User: The target is small ribosomal subunit protein uS4.

Target sequence: MRRFKKKYQKPKKPWEKARIEEEKKLMKEYGLRRKKEIWRAEAILRKYRRMARELNARMDKEKEKILIQKLIRLGILNNGATLDDVLELSVKDILNRRLQTIVYKKGLANTIKQARQLIVHGHVYIKGRKVIWPSYLVPREEEDKIEVKLKVK

Starting binder: QEYDEDMFDELMFELQFLVDDSMFSFIQEKVTEIMEDGEMSFDDFIEMLKRRFPDELTEEVMEILDELEEALEAYIEEEEEEEEEQ

Modelled complex:
């Protein structure tokens, strides 16, 4: 019986491979074109986590309400959320609120890639206004006011 | 310079987190007007912002708006070239 030869090489830096695979999965799932779209969302989360820790330590309830109210309005947090909920947010919580994601999930586009194309080419309107950037974070009040208008019909 | 839609997307994303909702709505409306008509100058847009939101034009916001000006100028230039070739 022939001894089976190993046909693969070990990754040199396993933690780098796991990061690369997770980023690749996110890009496919959310129809992102560049890894920096993930890194931008991660940077915003780091900023908000830092703000949440500072506000909690200072017990500044006025600024706490402003921060939490913005995130609730954007649909990132639910009503009744606290500063602790900010600390538990993930990058997917941001990516789920992208106009591209919502256009796809509402069935206005057949694929996540088509959703991006519709937005960039100026076919998507919110409350009658054209929005041409896929990363627009859709407030809860606007979710049901998104329209796709195709010129050739 | 060529219009960079990824840069425009990045700048608008950052603004949405930096400014309150009413200021972002105003910026969004005026940017759309500039891109569709090109009749409003960016300087006029900035003066409107200073008048309406005087306390919210921080140095960080102004840095993003300066880069946004470059992106919008590139967008308008490409649209004008396409119209002339038709």
């Amino acid at each position: 019986m022939r001894r089976f030869k190993k046909k693969y090489q070990k990754p040199k830096k396993p933690w780098e491979k796991a990061r690369i695979e997770e980023e690749k999965k996110l890009m496919k799932e959310y129809g992102l074109r560049r890894k920096k779209e993930i890194w931008r969302a991660e940077a915003i989360l780091r900023k908000y986590r830092r703000m949440a820790r500072e506000l909690n330590a200072r017990m500044d309830k006025e600024k706490e309400k402003i921060l939490i109210q913005k995130l609730i309005r954007l649909g990132i947090l639910n009503n009744g959320a606290t500063l602790d909920d900010v600390l538990e947010l993930s990058v997917k919580d941001i990516l789920n609120r992208r106009l591209q994601t919502i256009v796809y999930k509402k069935g206005l586009a057949n694929t996540i890639k088509q959703a991006r194309q519709l937005i960039v080419h100026g076919h998507v309107y919110i409350k009658g206004r054209k929005v041409i950037w896929p990363s627009y974070l859709v407030p809860r009040e606007e979710e049901d006011k998104i329209e796709v208008k195709l010129k050739v019909k | 310079q060529e219009y960079d839609e990824d840069m425009f997307d990045e700048l608008m994303f950052e603004l949405q987190f930096l400014v309150d909702d009413s200021m972002f709505s105003f910026i969004q409306e005026k940017v759309t007007e500039i891109m569709e008509d090109g009749e409003m100058s960016f300087d006029d847009f900035i003066e409107m912002l200073k008048r309406r939101f005087p306390d919210e034009l921080t140095e960080e916001v102004m840095e993003i708006l300066d880069e946004l000006e470059e992106a919008l100028e590139a967008y308008i230039e490409e649209e004008e070239e396409e119209e002339e070739e038709q």

Expert: All structures and binding outcomes here are computed predictions, not measurements.

User: I'm thinking about F13H for the binder, where F13 in helix 1 rests against the target's R40, I44, I94, S135 and L137. Worth it?

Expert: Probably not; binding is predicted to fall. Histidine hydrogen-bonds to the target's S135 and keeps L137, but loses R40, I44 and I94. This largely nonpolar patch likely suits phenylalanine better than a smaller, polar ring.

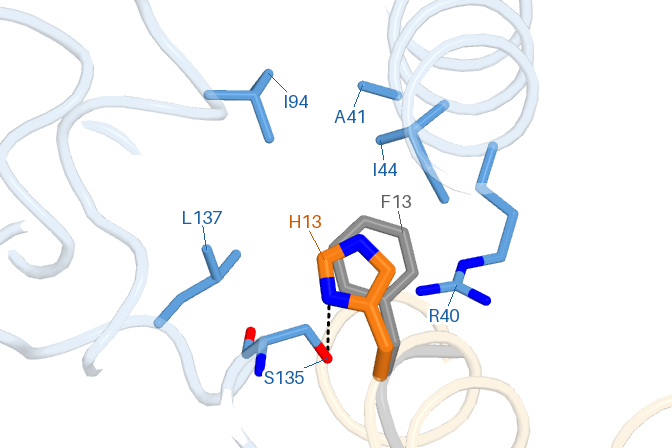
F13H near the target's R40, I44, S135 and L137, with the old side chain gray, the new one orange and target residues blue. Throughout, dashed lines are the polar contacts of just the one model drawn; only those that persist from model to model count as bonds in the text.

User: The binder's D6 forms salt bridges with the target's R33, R34 and R116, and its E36 with K130. Is D6R+E36G a stronger binder in the predictions?

Expert: No, it is predicted to be far weaker, with no reliable placement on the target. An arginine facing three arginines probably repels them, though glycine also gives up a salt bridge, so neither substitution alone can be blamed.

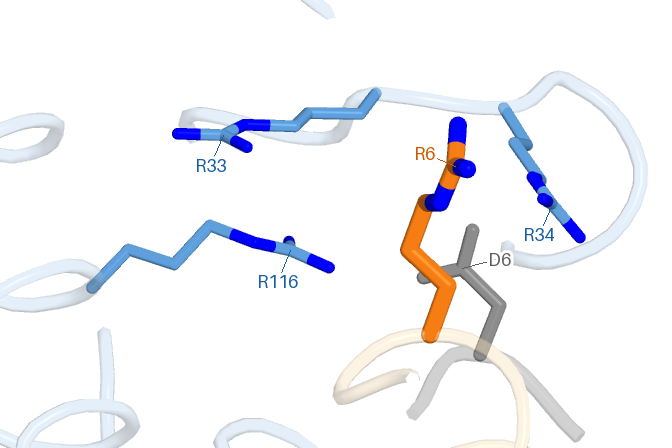
D6R beside the target's R33, R34 and R116.

User: The binder's D21, in helix 2, pairs with the target's R73. If I introduce D21A, does predicted binding go down?

Expert: No, it holds steady in the model. Alanine only grazes R73, so that salt bridge appears dispensable.

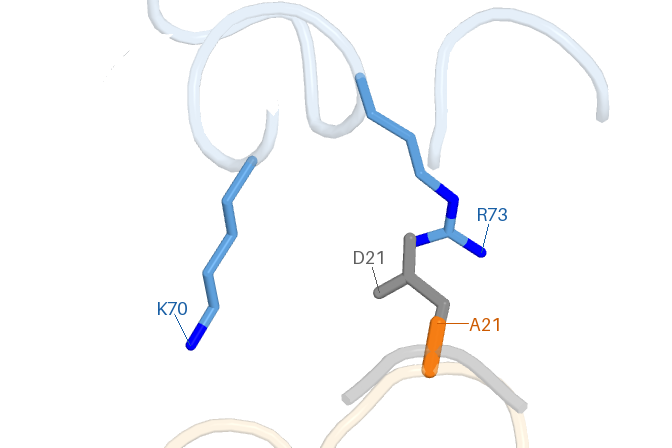
D21A near the target's K70 and R73.

User: What about F17V in helix 1 of the binder? F17 lies against the target's I44, Y48 and L137. Worth it?

Expert: Probably, yes. A gain in binding is predicted, and F17V enters the parent sequence. Valine keeps only I44, while the binder's Q28 picks up the target's R129. A smaller side chain may let the helix settle more comfortably, though the contacts don't establish why.

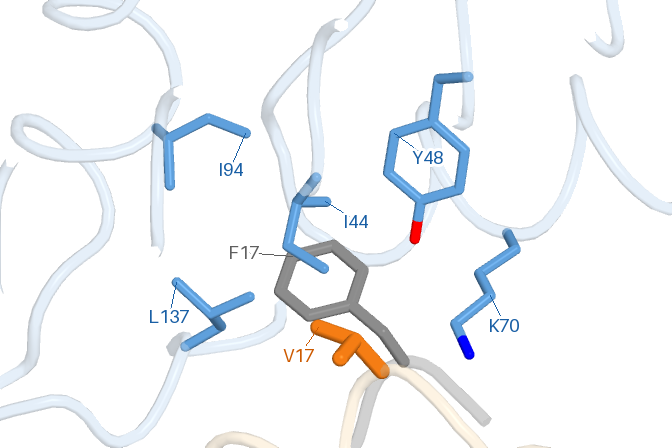
F17V among the target's I44, Y48 and L137.

User: The binder's F24 leans on the target's Y136, and its E63 just brushes the target's F4. Is F24R+E63I expected to bind more strongly?

Expert: No, the prediction is much weaker binding, without a dependable pose. Trading an aromatic contact for a positive charge on this basic target is a plausible cause, but E63I could contribute.

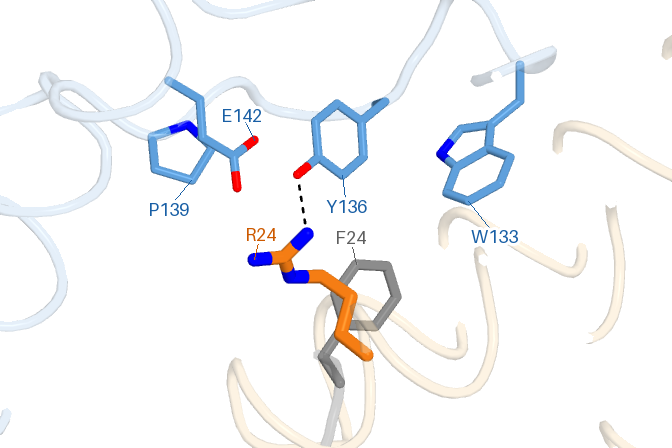
F24R near the target's W133 and Y136.

User: The binder's Q16 touches the target's Y136 and L137 and makes backbone hydrogen bonds involving K70 and L137; its S25 has no lasting contact. If I introduce Q16W+S25D, does modelled binding go down?

Expert: Yes, it is predicted to drop sharply. The binder shifts: W16 meets the target's I44 and K47, D25 pairs with R73, and the binder's D9 loses the target's W133 and P134. Tryptophan may be too bulky for glutamine's place, although the two substitutions aren't separated.

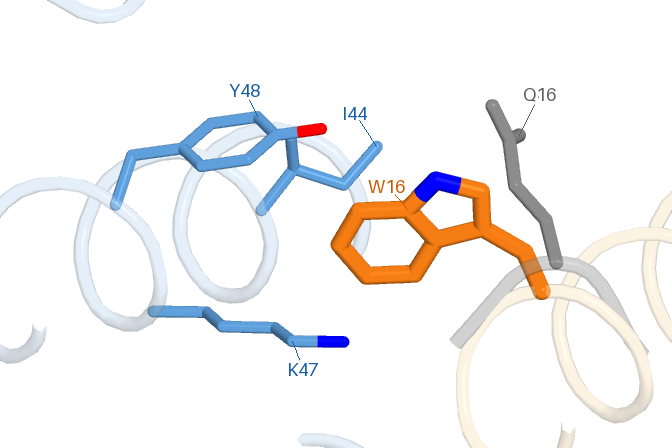
Q16W near the target's I44, K47 and Y48, with the old binder laid onto the new pose.

User: I'm considering Y75F in the binder's helix 4, where Y75 touches the target's I132. Worth it?

Expert: Not for binding; no change is expected. Phenylalanine has no persistent target contact, suggesting that the hydroxyl and the touch on I132 add little.

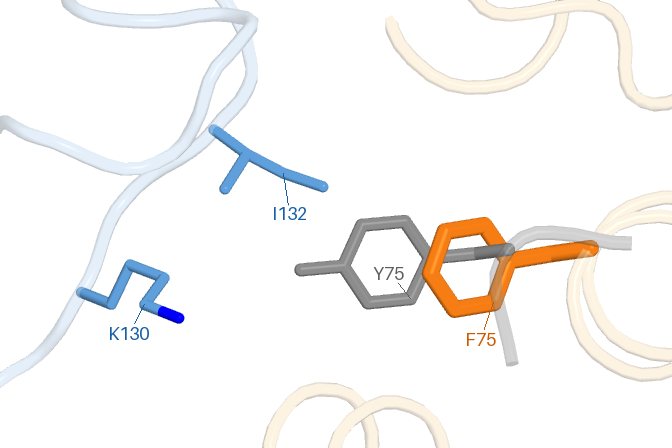
Y75F near the target's K130 and I132.

User: The binder's D21 pairs with the target's R73, and its Q28 lies against R129, W133 and Y136. Is D21G+Q28M a stronger binder in the model?

Expert: Yes, it is predicted to be stronger, and both substitutions join F17V in the parent sequence. G21 lets go of the target. M28 contacts the target's V131, W133 and Y136, and the binder's V31 and M35 now reach W133. Methionine plausibly suits this hydrophobic surface better than an amide. The neutral D21A result points toward Q28M, but glycine may have its own effect.

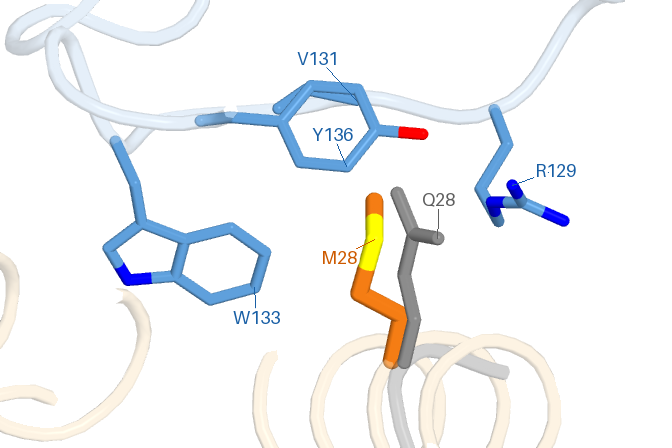
Q28M among the target's R129, V131, W133 and Y136.

User: The binder's E67, in helix 4, has no regular target contact. If I introduce E67K, does predicted binding go down?

Expert: No, it holds steady in the model. Lysine makes no lasting contact either, which probably explains why the charge reversal is tolerated.

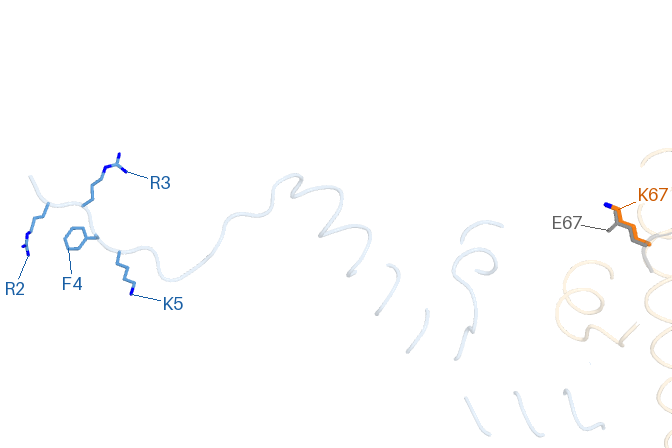
E67K near the target's R2, R3, F4 and K5.

User: The binder's D6 now bridges to the target's R33 and R116, and its E10 to K36 and R40. Is D6N+E10H worth it?

Expert: Probably not; binding is predicted to fall. N6 rests on the target's R34 and H10 hydrogen-bonds to R40, but the salt bridges at both positions disappear. This basic patch seems to want negative charge rather than polarity alone, though each substitution's share is unknown.

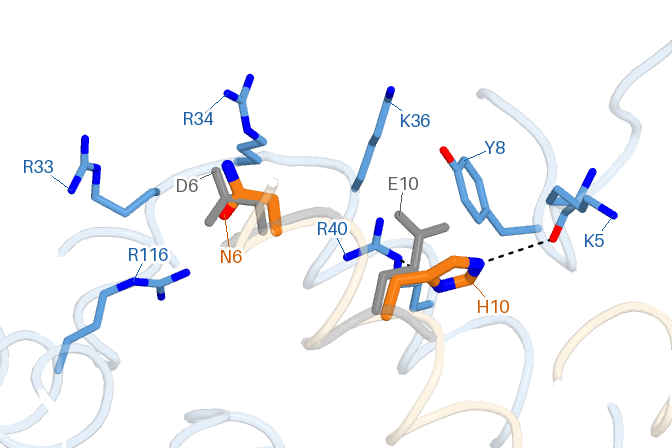
D6N+E10H facing the target's R33, R34, K36, R40 and R116.

User: The binder's T32, in helix 2, touches the target's R129. Is T32I expected to be a stronger binder?

Expert: No, it is predicted to bind about as well. Isoleucine keeps R129 and adds the target's W133. Several binder residues already cover that ring, so another may offer little.

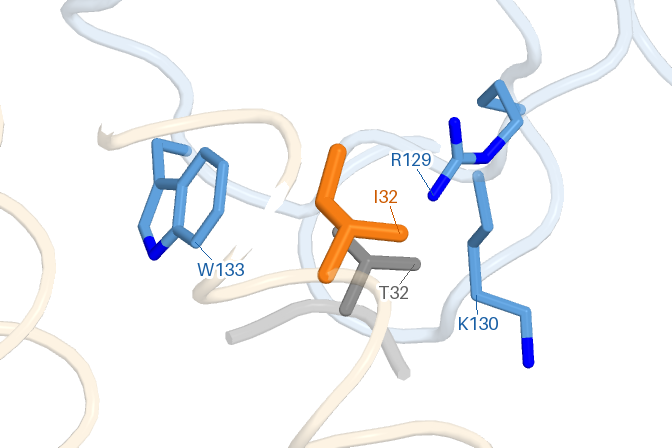
T32I near the target's R129, K130 and W133.

User: The binder's D9 sits against the target's W133, P134 and S135 and hydrogen-bonds to S135, but is close to the like-charged E37. If I introduce D9K, does modelled binding go down?

Expert: Yes, a steep drop is predicted, and no trustworthy pose emerges. Lysine might seem a good partner for E37, but it probably cannot reproduce the short aspartate's hydrogen bonding, and it brings positive charge to a basic surface.

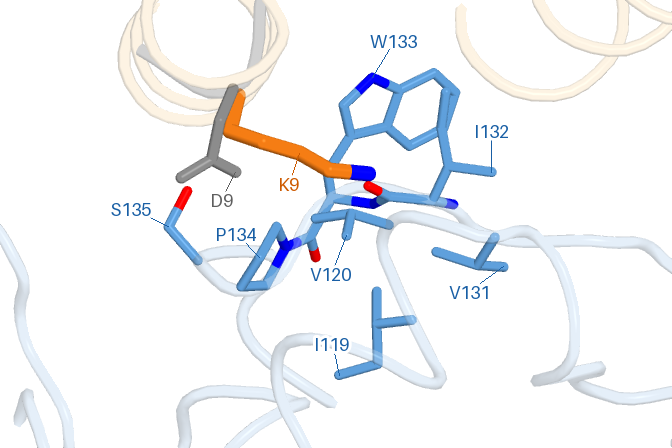
D9K near the target's W133, P134 and S135, with the variant laid onto the earlier design's pose.

User: I'm thinking about L18N+D44E. Neither binder residue has a stable target contact. Worth it?

Expert: Not for binding; no change is expected. N18 just skims the target's K47, and E44 stays clear. Some contacts rearrange elsewhere, but both positions seem peripheral.

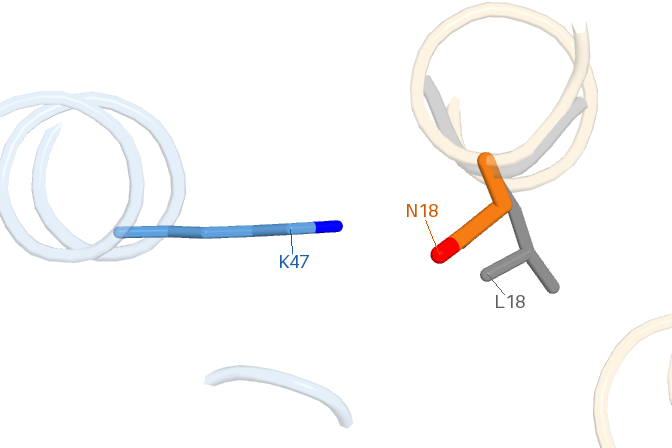
L18N near the target's K47.

User: Back to the binder's E67, which has no regular partner on the target. Is E67Q predicted to be stronger?

Expert: No, it binds about as well in the model. Glutamine also finds no steady partner. Negative, positive and neutral side chains fare alike, so charge here seems unimportant.

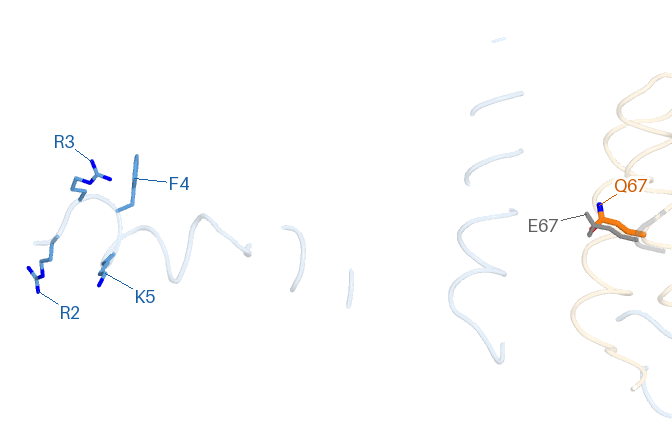
E67Q near the target's R2, R3, F4 and K5.

User: The binder's E83, late in helix 4, makes no lasting target contact. If I introduce E83A, does predicted binding go down?

Expert: No, it is expected to hold steady. Alanine makes none either, and the position is probably too distant to matter.

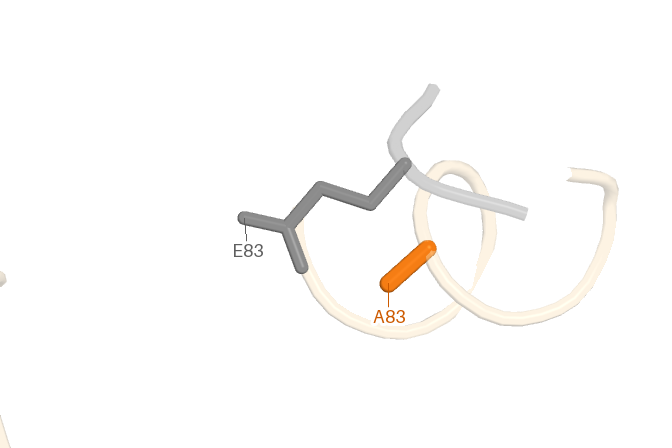
E83A, with no target residue close enough to draw.

User: What about T32Y, at the binder position that touches the target's R129? Worth it?

Expert: Not for binding; no change is predicted. Tyrosine contacts the target's R129 and K130, while the binder's V31 and M35 lose W133. As with isoleucine, a larger side chain brings no net benefit, suggesting a tolerant edge position.

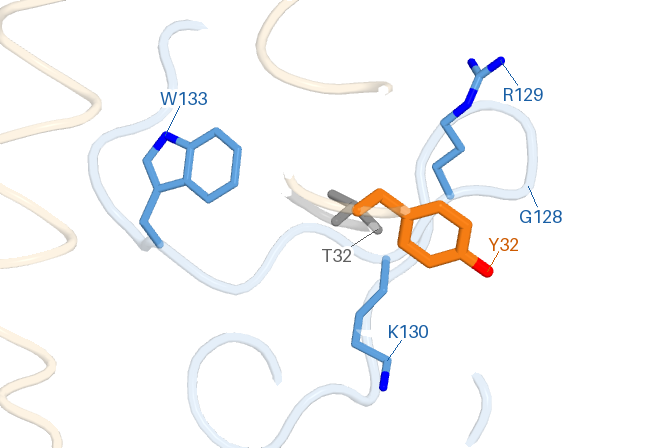
T32Y near the target's R129, K130 and W133.

User: The binder's M35 lies against the target's I132 and W133, while its E47 has no steady contact. Is M35R+E47A a stronger binder in the predictions?

Expert: No, it is predicted to be weaker. R35 keeps the target's I132 but loses W133, and A47 stays off the target. A charged group likely suits this hydrophobic spot poorly, though an effect of E47A can't be excluded.

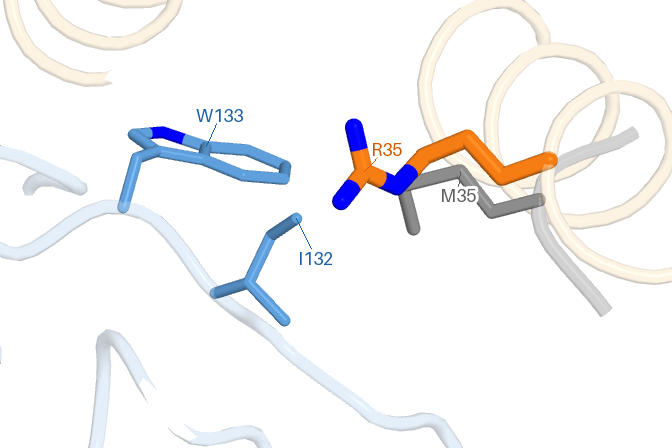
M35R beside the target's I132 and W133.

User: Which design comes out best, and what does this target want?

Expert: The best carries F17V+D21G+Q28M, with a confidently modelled interface and stronger predicted binding than the starting binder.

Final sequence: QEYDEDMFDELMFELQVLVDGSMFSFIMEKVTEIMEDGEMSFDDFIEMLKRRFPDELTEEVMEILDELEEALEAYIEEEEEEEEEQ

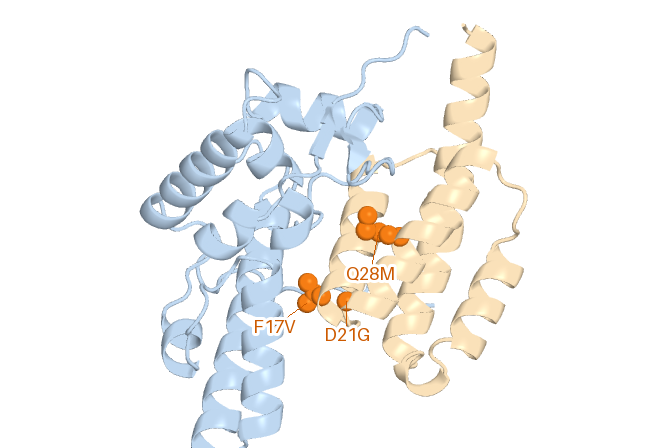
The final complex, with the target pale blue, the binder pale orange and side chains that differ from the start as orange spheres.

The predictions favor an acidic face on the binder's helix 1, with E5, D6 and E10 meeting the target's R33, K36, R40 and R116, and D9 hydrogen-bonding to S135. Further along, they favor phenylalanine over histidine at binder position 13 and valine over phenylalanine at 17, both against the target's I44. The binder's Q16 seems worth keeping for its hydrogen bond to the backbone of the target's L137.

On helix 2, they favor hydrophobic side chains, with the binder's F24, M28, V31 and M35 covering the target's V131, I132, W133 and Y136. Binder positions 18, 21, 32, 44, 67, 75 and 83 tolerate the substitutions tried.

The predictions argue against lysine at binder position 9. With less certainty, because these substitutions come in pairs, they also argue against removing the acids at 6 and 10, placing tryptophan at 16, or putting arginine at 6, 24 or 35.